# Side-chain replacements in a minibinder against an Acinetobacter GmrSD domain protein

The site on this target, the GmrSD restriction endonucleases N-terminal domain-containing protein from Acinetobacter, mixes aromatic side chains with charges of both signs across a strand and neighbouring helices. A binder must cover the nonpolar surface without leaving buried polar groups unpaired. All structures and binding outcomes here are computed predictions, and none comes from an experiment.

Target sequence: MKISEFNALIKPIERPIRNFHCGFNYLETWIQGESEYCADGIDFTPDFQRGHVWTEQQQVYFLENVLRRIVDERGLTICFNNPAWRETDLTGDLPDQTVCVDGLQRLTAIRKFIKGELTVFGIKHNDLPMRVILRDLRIVIQMYDFQNKKDLLQFYLDINSGGTAHTEVELNRVRALMKEKEEG

Starting 65-residue minibinder: MRRRKYFLVRLKGDKAHVIPVMGVVDPPPGPNYVEIPASEEEIEALESGRITPEELAELARRLRR

The two are predicted to dock like this:
Amino acid sequence: MKISEFNALIKPIERPIRNFHCGFNYLETWIQGESEYCADGIDFTPDFQRGHVWTEQQQVYFLENVLRRIVDERGLTICFNNPAWRETDLTGDLPDQTVCVDGLQRLTAIRKFIKGELTVFGIKHNDLPMRVILRDLRIVIQMYDFQNKKDLLQFYLDINSGGTAHTEVELNRVRALMKEKEEG
Amino acid sequence: MRRRKYFLVRLKGDKAHVIPVMGVVDPPPGPNYVEIPASEEEIEALESGRITPEELAELARRLRR
């Protein structure tokens, strides 16, 4: 079987163009820098991501599990897309804008903790030992460079249909957006 | 397969975005990317504020010239 035949049959999901760790202490700097660098900034709530929001109790519980090292690297992975990260002329209908594709609720909890808006085990982020902050508290940022919204929406469906993280209503909303792009 | 540690510096006019990276080597370069090799200690220095993104951006501009 040729690799082209494998890819056409199996349709593996795309790899990120960049994959990097970002310490909690650098996360706000990274976000600010990405927002300023991109022509259309950063969007955490793109139209396909408007759904369930964690309660504060869920945010704290997640962070408790992070501090206890129960959450592994996959649970600390946040996915974004921006076609301009390819560093070529844009070839599709997506603008130079970074959008959060997966992990928004985890990212929101982490950002609230960094900002001192959450107390976890009775402790604020900035009161943790510096060694813990610098060595143990990192996310993985996966940056994708999908050029077309149709492909980005298909990627979103693929990564969310294999789990139970999204309701069928949310997934059907994304399917409707994809149908609009196909007809346009 | 070797994972590299580096600062990825994205430059566009007077804008810069500095990202500490640990990952598979995919060659960046478009005209707007500079990679600065980094140790883990240097990445920690950036993340703790002992070195600044502005310092790395200035270095990256010199290396690109």

Each variant is made from, and compared with, the best design so far, called the reference. Replacements are always in the binder.

## 1. His17→Tyr, Met22→Glu, Val25→Asp, Pro28→Leu

His17 lies against target Trp30, Gly33, Glu34 and Tyr37. Met22 and Pro28 graze target His21 and Arg18, respectively, and Val25 has no stable partner. The variant ranks higher and becomes the reference.

The binder shifts, and Tyr17 lies along the target helix, hydrogen-bonding to Glu36. Glu22 pairs backbones with target His21, Asp25 meets target Arg18 and Asn19, and Leu28 rests on target Trp85. Strand pairing and added nonpolar contact may both contribute, but no replacement is isolated.

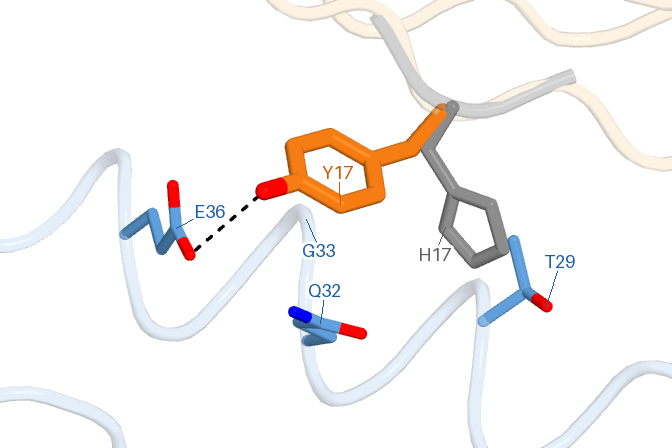
His17→Tyr beside target Thr29, Gln32, Gly33 and Glu36, with the old binder laid onto the new pose (old side chain gray, new orange, target blue). These views use one predicted model apiece and draw its polar contacts as dashes; the text counts only contacts that most of the models share.

## 2. Asp25→Glu

Loop residue Asp25 touches target Arg18 and hydrogen-bonds to the target's Asn19 backbone. Lengthening it is predicted to be tolerated, and the reference stays. Glu25 only brushes Arg18, suggesting that the original contacts contribute little.

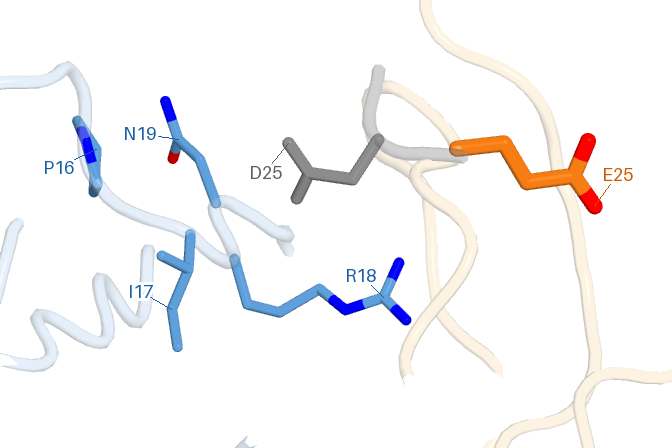
Asp25→Glu near target Pro16, Ile17, Arg18 and Asn19.

## 3. Arg10→Ile

Arg10, on the first strand, contacts target Gly33 and Tyr37 and forms a salt bridge with target Glu34. The replacement brings a predicted gain and is carried forward.

Ile10 keeps the packing without the salt bridge, and binder Lys12 gains contact with target Glu36. A compact nonpolar side chain may suit this helix face because it avoids the cost of immobilizing and partly desolvating an arginine.

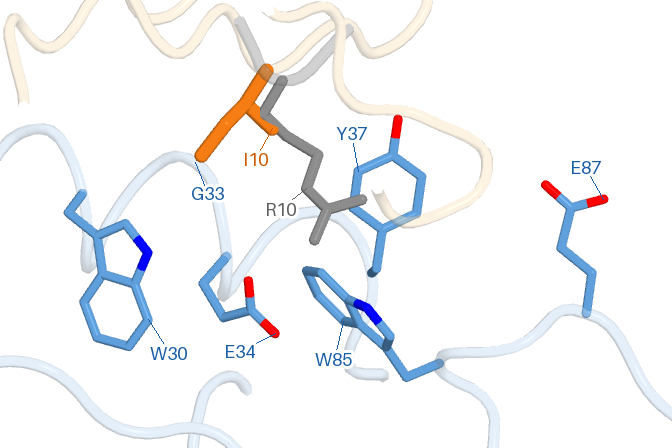
Arg10→Ile with target Trp30, Gly33, Glu34 and Tyr37.

## 4. Ile10→Val, Lys12→Val, Ile19→Val, Pro20→Arg

Ile10 and Lys12 together cover target Gly33, Glu36 and Tyr37. Ile19 sits among target Cys22, Tyr26, Thr29 and Trp30, with Pro20 also on Tyr26. The variant ranks far lower.

No reliable binding arrangement emerges. The valines may leave gaps, and arginine may fit poorly where proline meets the ring, but these effects cannot be separated.

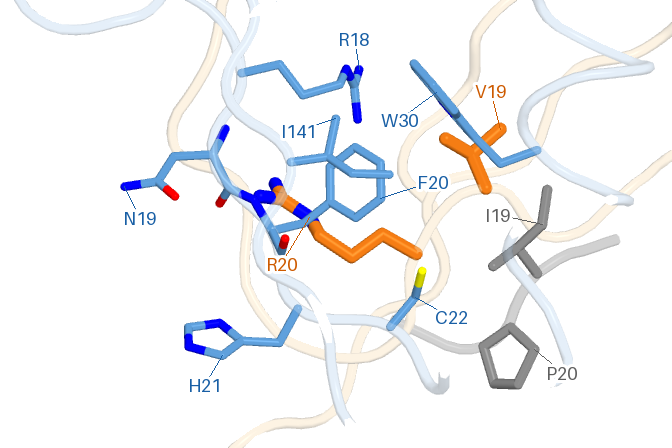
Ile19→Val and Pro20→Arg, laid onto the reference pose, near target Phe20, Cys22 and Trp30.

## 5. Asp26→Glu

Loop residue Asp26 has no lasting contact with the target. The variant ranks about level with the reference, which is retained. Glu26 also finds no partner, consistent with a position outside the interface.

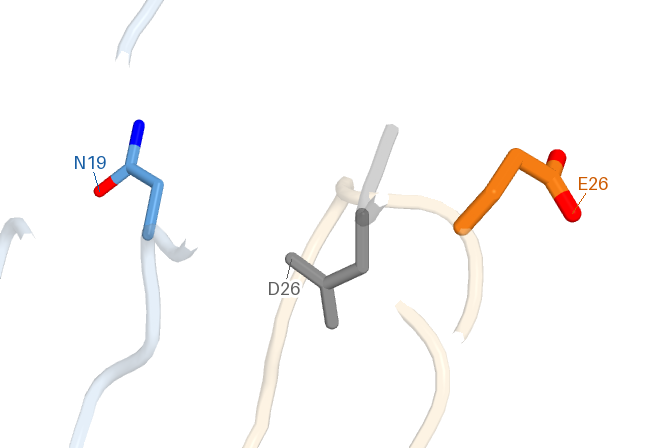
Asp26→Glu with target Asn19.

## 6. Arg3→His, Val21→Tyr, Tyr33→Leu

Arg3 hydrogen-bonds to target His21 and pairs with target Glu73, while Val21 touches target Phe20. Tyr33 contacts target Trp85 and hydrogen-bonds to target Glu34. This variant is predicted to bind more weakly.

His3 scarcely reaches His21, Tyr21 remains on Phe20, and Leu33 keeps Trp85 but cannot bond to Glu34. The lost polar interactions may outweigh new salt bridges elsewhere.

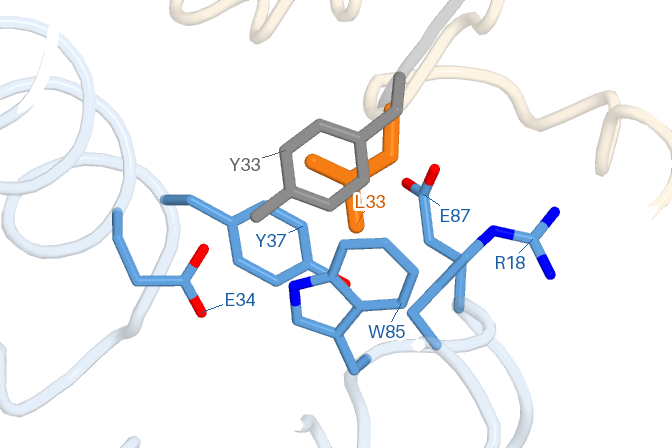
Tyr33→Leu among target Glu34, Tyr37, Trp85 and Glu87.

## 7. Leu8→Tyr

Leu8, on the first strand, leans on target Phe20. Tyrosine is predicted to be tolerated but is not adopted. It touches the same ring, so its extra bulk apparently adds little.

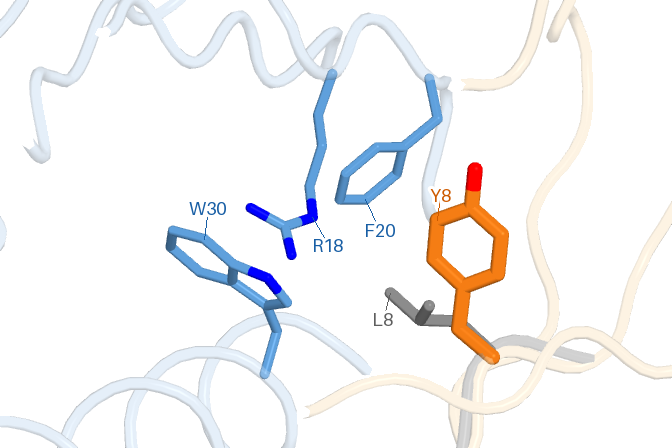
Leu8→Tyr beside target Arg18, Phe20 and Trp30.

## 8. Leu11→Tyr, Lys12→Ala, Asp25→Asn, Glu47→Asp

The Leu11 backbone hydrogen-bonds to target Tyr37, which Lys12 also touches. Asp25 now only skims target Arg15, while Glu47 contacts target Leu134 and pairs with target Arg135. The result is a predicted loss.

Tyr11 and Ala12 largely release Tyr37, Asn25 has no partner, and Asp47 exchanges its contacts for a hydrogen bond to target Tyr26. Reduced contact at either Tyr37 or Arg135 could be responsible.

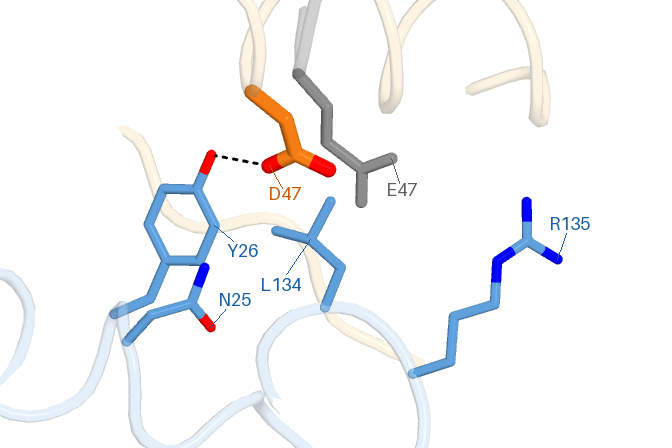
Glu47→Asp with target Tyr26, Leu134 and Arg135.

## 9. Lys15→Asp

Lys15, on the second strand, forms a salt bridge with target Glu36. Reversing its charge is predicted to be damaging. Asp15 puts a carboxylate close to that of Glu36, probably turning attraction into repulsion.

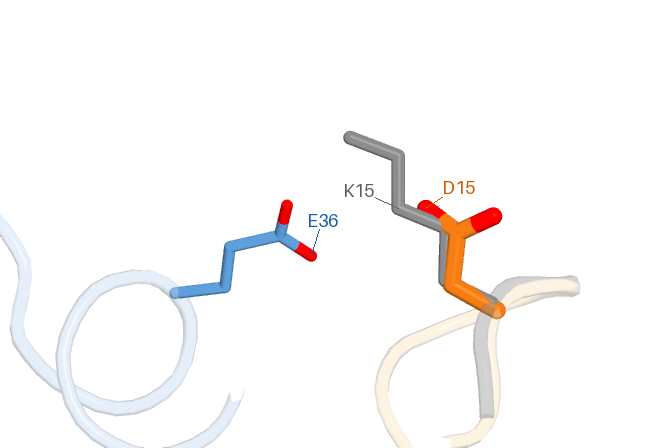
Lys15→Asp beside target Glu36.

## 10. Gly23→Glu, Val24→Asp, Asp25→Val

These residues, where the second strand becomes a loop, make only glancing contacts with target Arg15, Asn19 and Phe20. The variant is predicted to bind more tightly and becomes the reference.

Glu23 forms a salt bridge with target Arg18, hydrogen-bonds to the target's Asn19 backbone and lies against target Phe20. Asp24 bonds to Asn19, although it approaches the like charge of target Glu73, and Val25 stays peripheral. Binder Leu28 adds backbone hydrogen bonds to target Ile17 and Trp85. Fuller engagement of the target strand plausibly explains the joint gain.

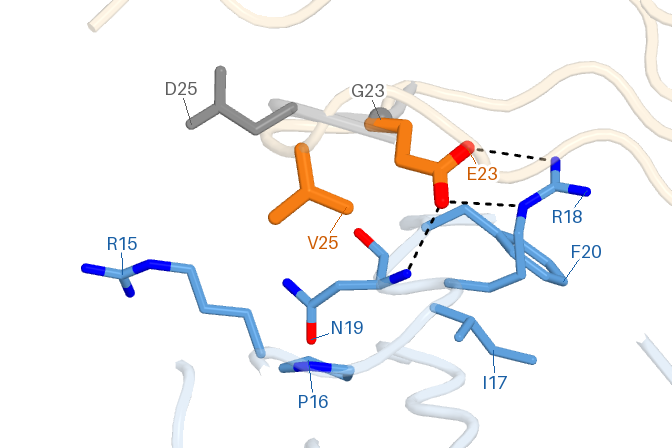
Gly23→Glu and Asp25→Val along target Arg15 through Phe20.

## 11. Arg3→Thr, Lys15→Tyr, Val21→Thr, Glu22→Gln

Arg3 and Lys15 pair with target Glu73 and Glu36, respectively. Val21 touches target Phe20, and Glu22 pairs backbones with target His21. The predicted loss is large.

Thr3 disengages, and Tyr15 offers Glu36 a hydrogen bond but no charge. Thr21 bonds to the His21 backbone instead of covering Phe20, while Gln22 merely rests against His21. Losing salt bridges and strand pairing together is the likely cause.

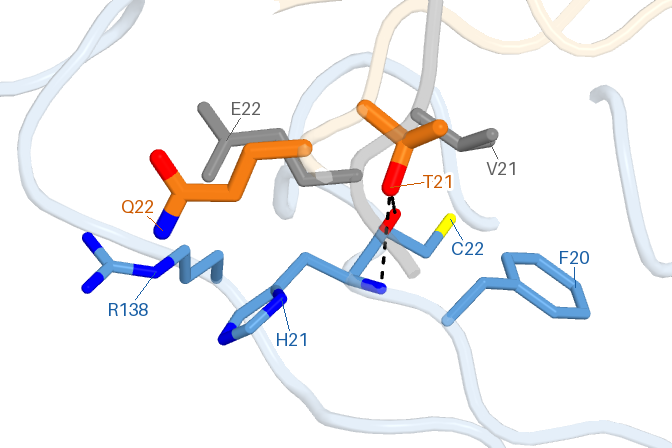
Glu22→Gln and Val21→Thr near target Phe20, His21, Cys22 and Arg138.

## 12. Lys12→Glu, Lys15→Asp, Tyr33→Ile, Glu47→Leu

Both lysines contact target Glu36, and Glu47 pairs with target Arg135. Tyr33 now lies against target Arg18 and Trp85 and hydrogen-bonds to target Trp30 and Glu34. The combination is predicted to be severely damaging.

The binder cannot be placed with confidence. Asp15 is already unfavourable alone, and another acid near Glu36, with the removal of polar groups at 33 and 47, probably compounds the harm.

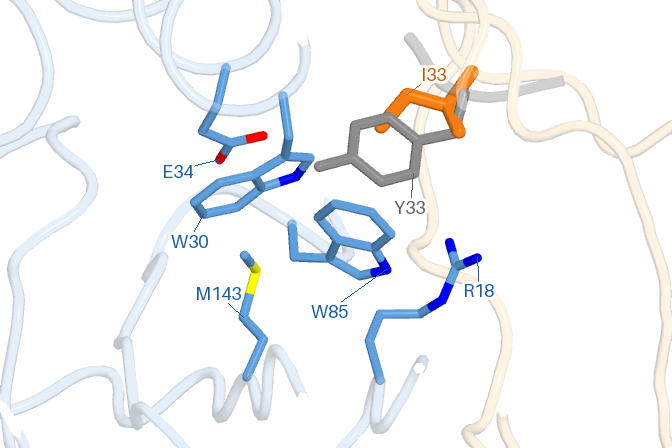
Tyr33→Ile, laid onto the reference pose, among target Arg18, Trp30, Glu34 and Trp85.

## 13. Arg3→His, Tyr17→Asn, Glu22→Asp, Glu44→Asp

Arg3 engages target His21 and Glu73, and Tyr17 spans target Thr29, Gln32, Gly33 and Glu36. Glu22 bonds to His21, and Glu44 pairs with target Arg135. The variant ranks lower.

Asp22 preserves the backbone pairing and Asp44 the salt bridge. Asn17 still bonds to Glu36 but covers less helix, and His3 loses Glu73, making these two the likelier causes.

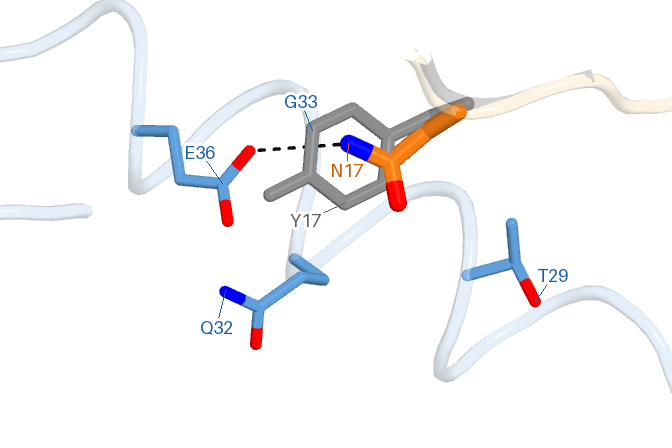
Tyr17→Asn against target Thr29, Gln32, Gly33 and Glu36.

## 14. Glu22→Ser, Glu23→Gln, Leu28→Asp, Tyr33→Ile

Glu22 bonds to target His21 and Glu23 to target Arg18. Leu28 contacts target Ile17, Trp85 and Arg86, and Tyr33 bridges target Trp30 and Glu34. This variant is predicted to bind far more weakly.

Ser22 keeps the backbone pairing, but Gln23 reduces the salt bridge to a hydrogen bond, Asp28 nearly detaches and Ile33 retains only Trp85. Weakened contact around target Arg18 and Trp85 probably accounts for much of the loss.

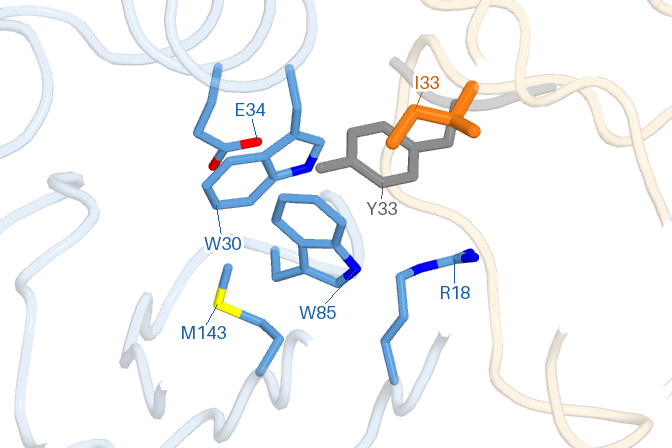
Tyr33→Ile with target Arg18, Trp30, Glu34 and Trp85.

## 15. Ile10→Leu, Ile19→Tyr, Glu22→Val, Glu23→Asp

Ile10 touches target Gly33, Ile19 nestles by target Tyr26 and Trp30, and the glutamates engage the target strand from Arg18 to His21. A large predicted loss follows.

No dependable complex is available to explain it. Tyrosine may crowd the space at 19, and Asp23 may be too short to reproduce the glutamate's contacts.

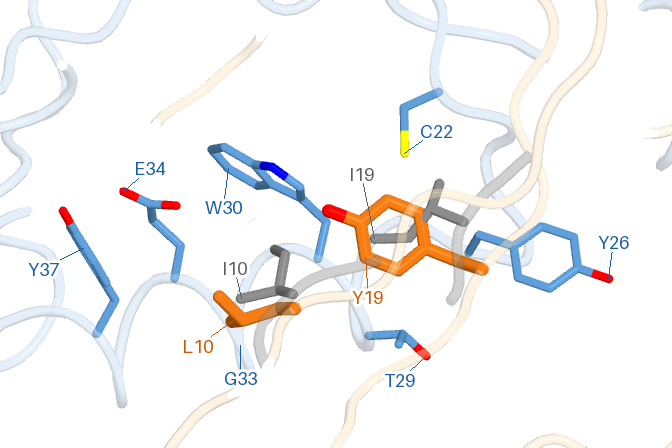
Ile19→Tyr and Ile10→Leu near target Tyr26, Trp30, Gly33 and Tyr37.

## 16. Tyr33→Ala

Tyr33, on the third strand, sets its ring against target Arg18 and Trp85 and hydrogen-bonds to target Trp30 and Glu34. With this replacement alone, the design ranks far lower.

Ala33 makes no stable contact, and binder Leu28 loses its backbone pairing with target Ile17 and its packing against Trp85. Tyrosine thus appears both to anchor this mixed polar and aromatic patch and to support the neighbouring binder loop.

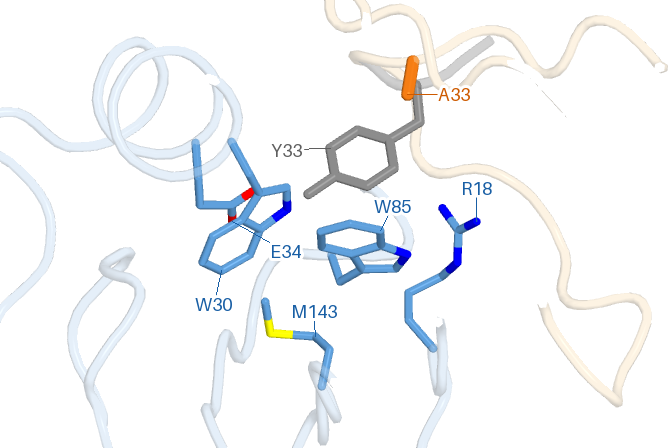
Tyr33→Ala among target Arg18, Trp30, Glu34, Trp85 and Met143.

## 17. Lys12→Glu, Ile19→Thr, Asp24→Asn

Lys12 lies on target Glu36 and Tyr37, Ile19 contacts target Cys22, Tyr26, Thr29 and Trp30, and Asp24 bonds to target Asn19 near target Glu73. The variant is predicted to bind much more weakly.

Its placement is uncertain. Any relief from neutralizing Asp24 is presumably outweighed by an acid beside Glu36, a smaller polar residue at 19, or both.

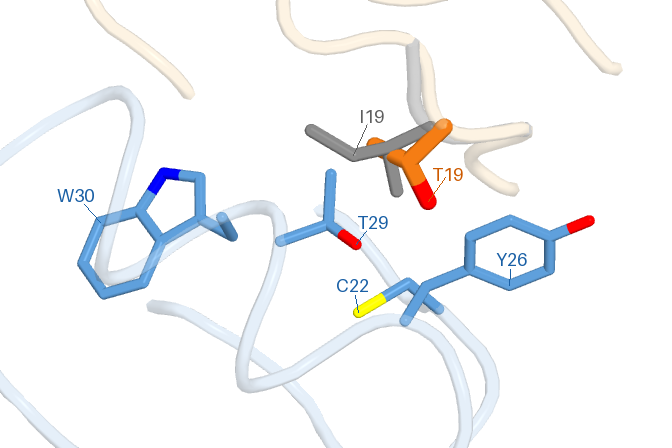
Ile19→Thr, laid onto the reference pose, with target Cys22, Tyr26, Thr29 and Trp30.

## The best design and what the target favours

Variant 10, which includes the gains of variants 1 and 3, is the best overall. It ranks far higher than the start and has a confidently predicted interface.

Final sequence: MRRRKYFLVILKGDKAYVIPVEEDVDPLPGPNYVEIPASEEEIEALESGRITPEELAELARRLRR

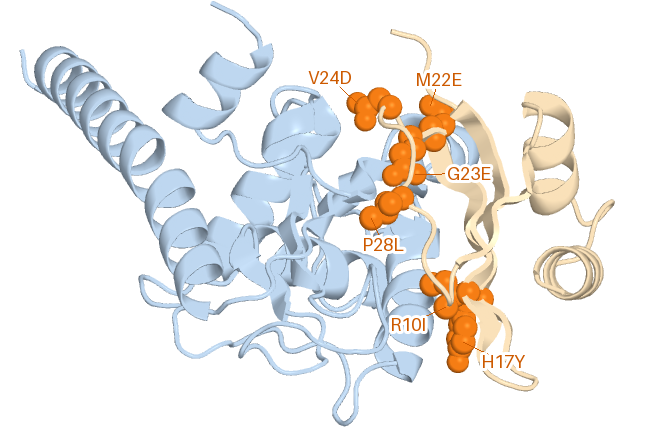
The final complex, with the target pale blue, the binder pale orange and side chains that differ from the start as orange spheres.

Along the target helix, the predictions favour compact nonpolar side chains at binder positions 10 and 19, isoleucine in both cases, with tyrosine at 17. Along the target strand, they favour backbone pairing at binder positions 22 and 28, a glutamate at 23 facing target Arg18, and a leucine at 28 that also covers target Trp85. Position 33 does best with tyrosine, which combines a ring with hydrogen bonding. Complementary charges complete the interface: binder Arg3 and Lys15 face target Glu73 and Glu36, and binder Glu44 and Glu47 face target Arg135.

Single replacements support the preferences at 10, 15 and 33, while the rest are inferred from combined changes and contacts. Positions 8, 25 and 26 tolerate the single replacements tried. The predictions argue against placing an acid near target Glu36 or truncating binder Tyr33 and, less directly, against replacing binder Ile19 or shortening binder Arg3.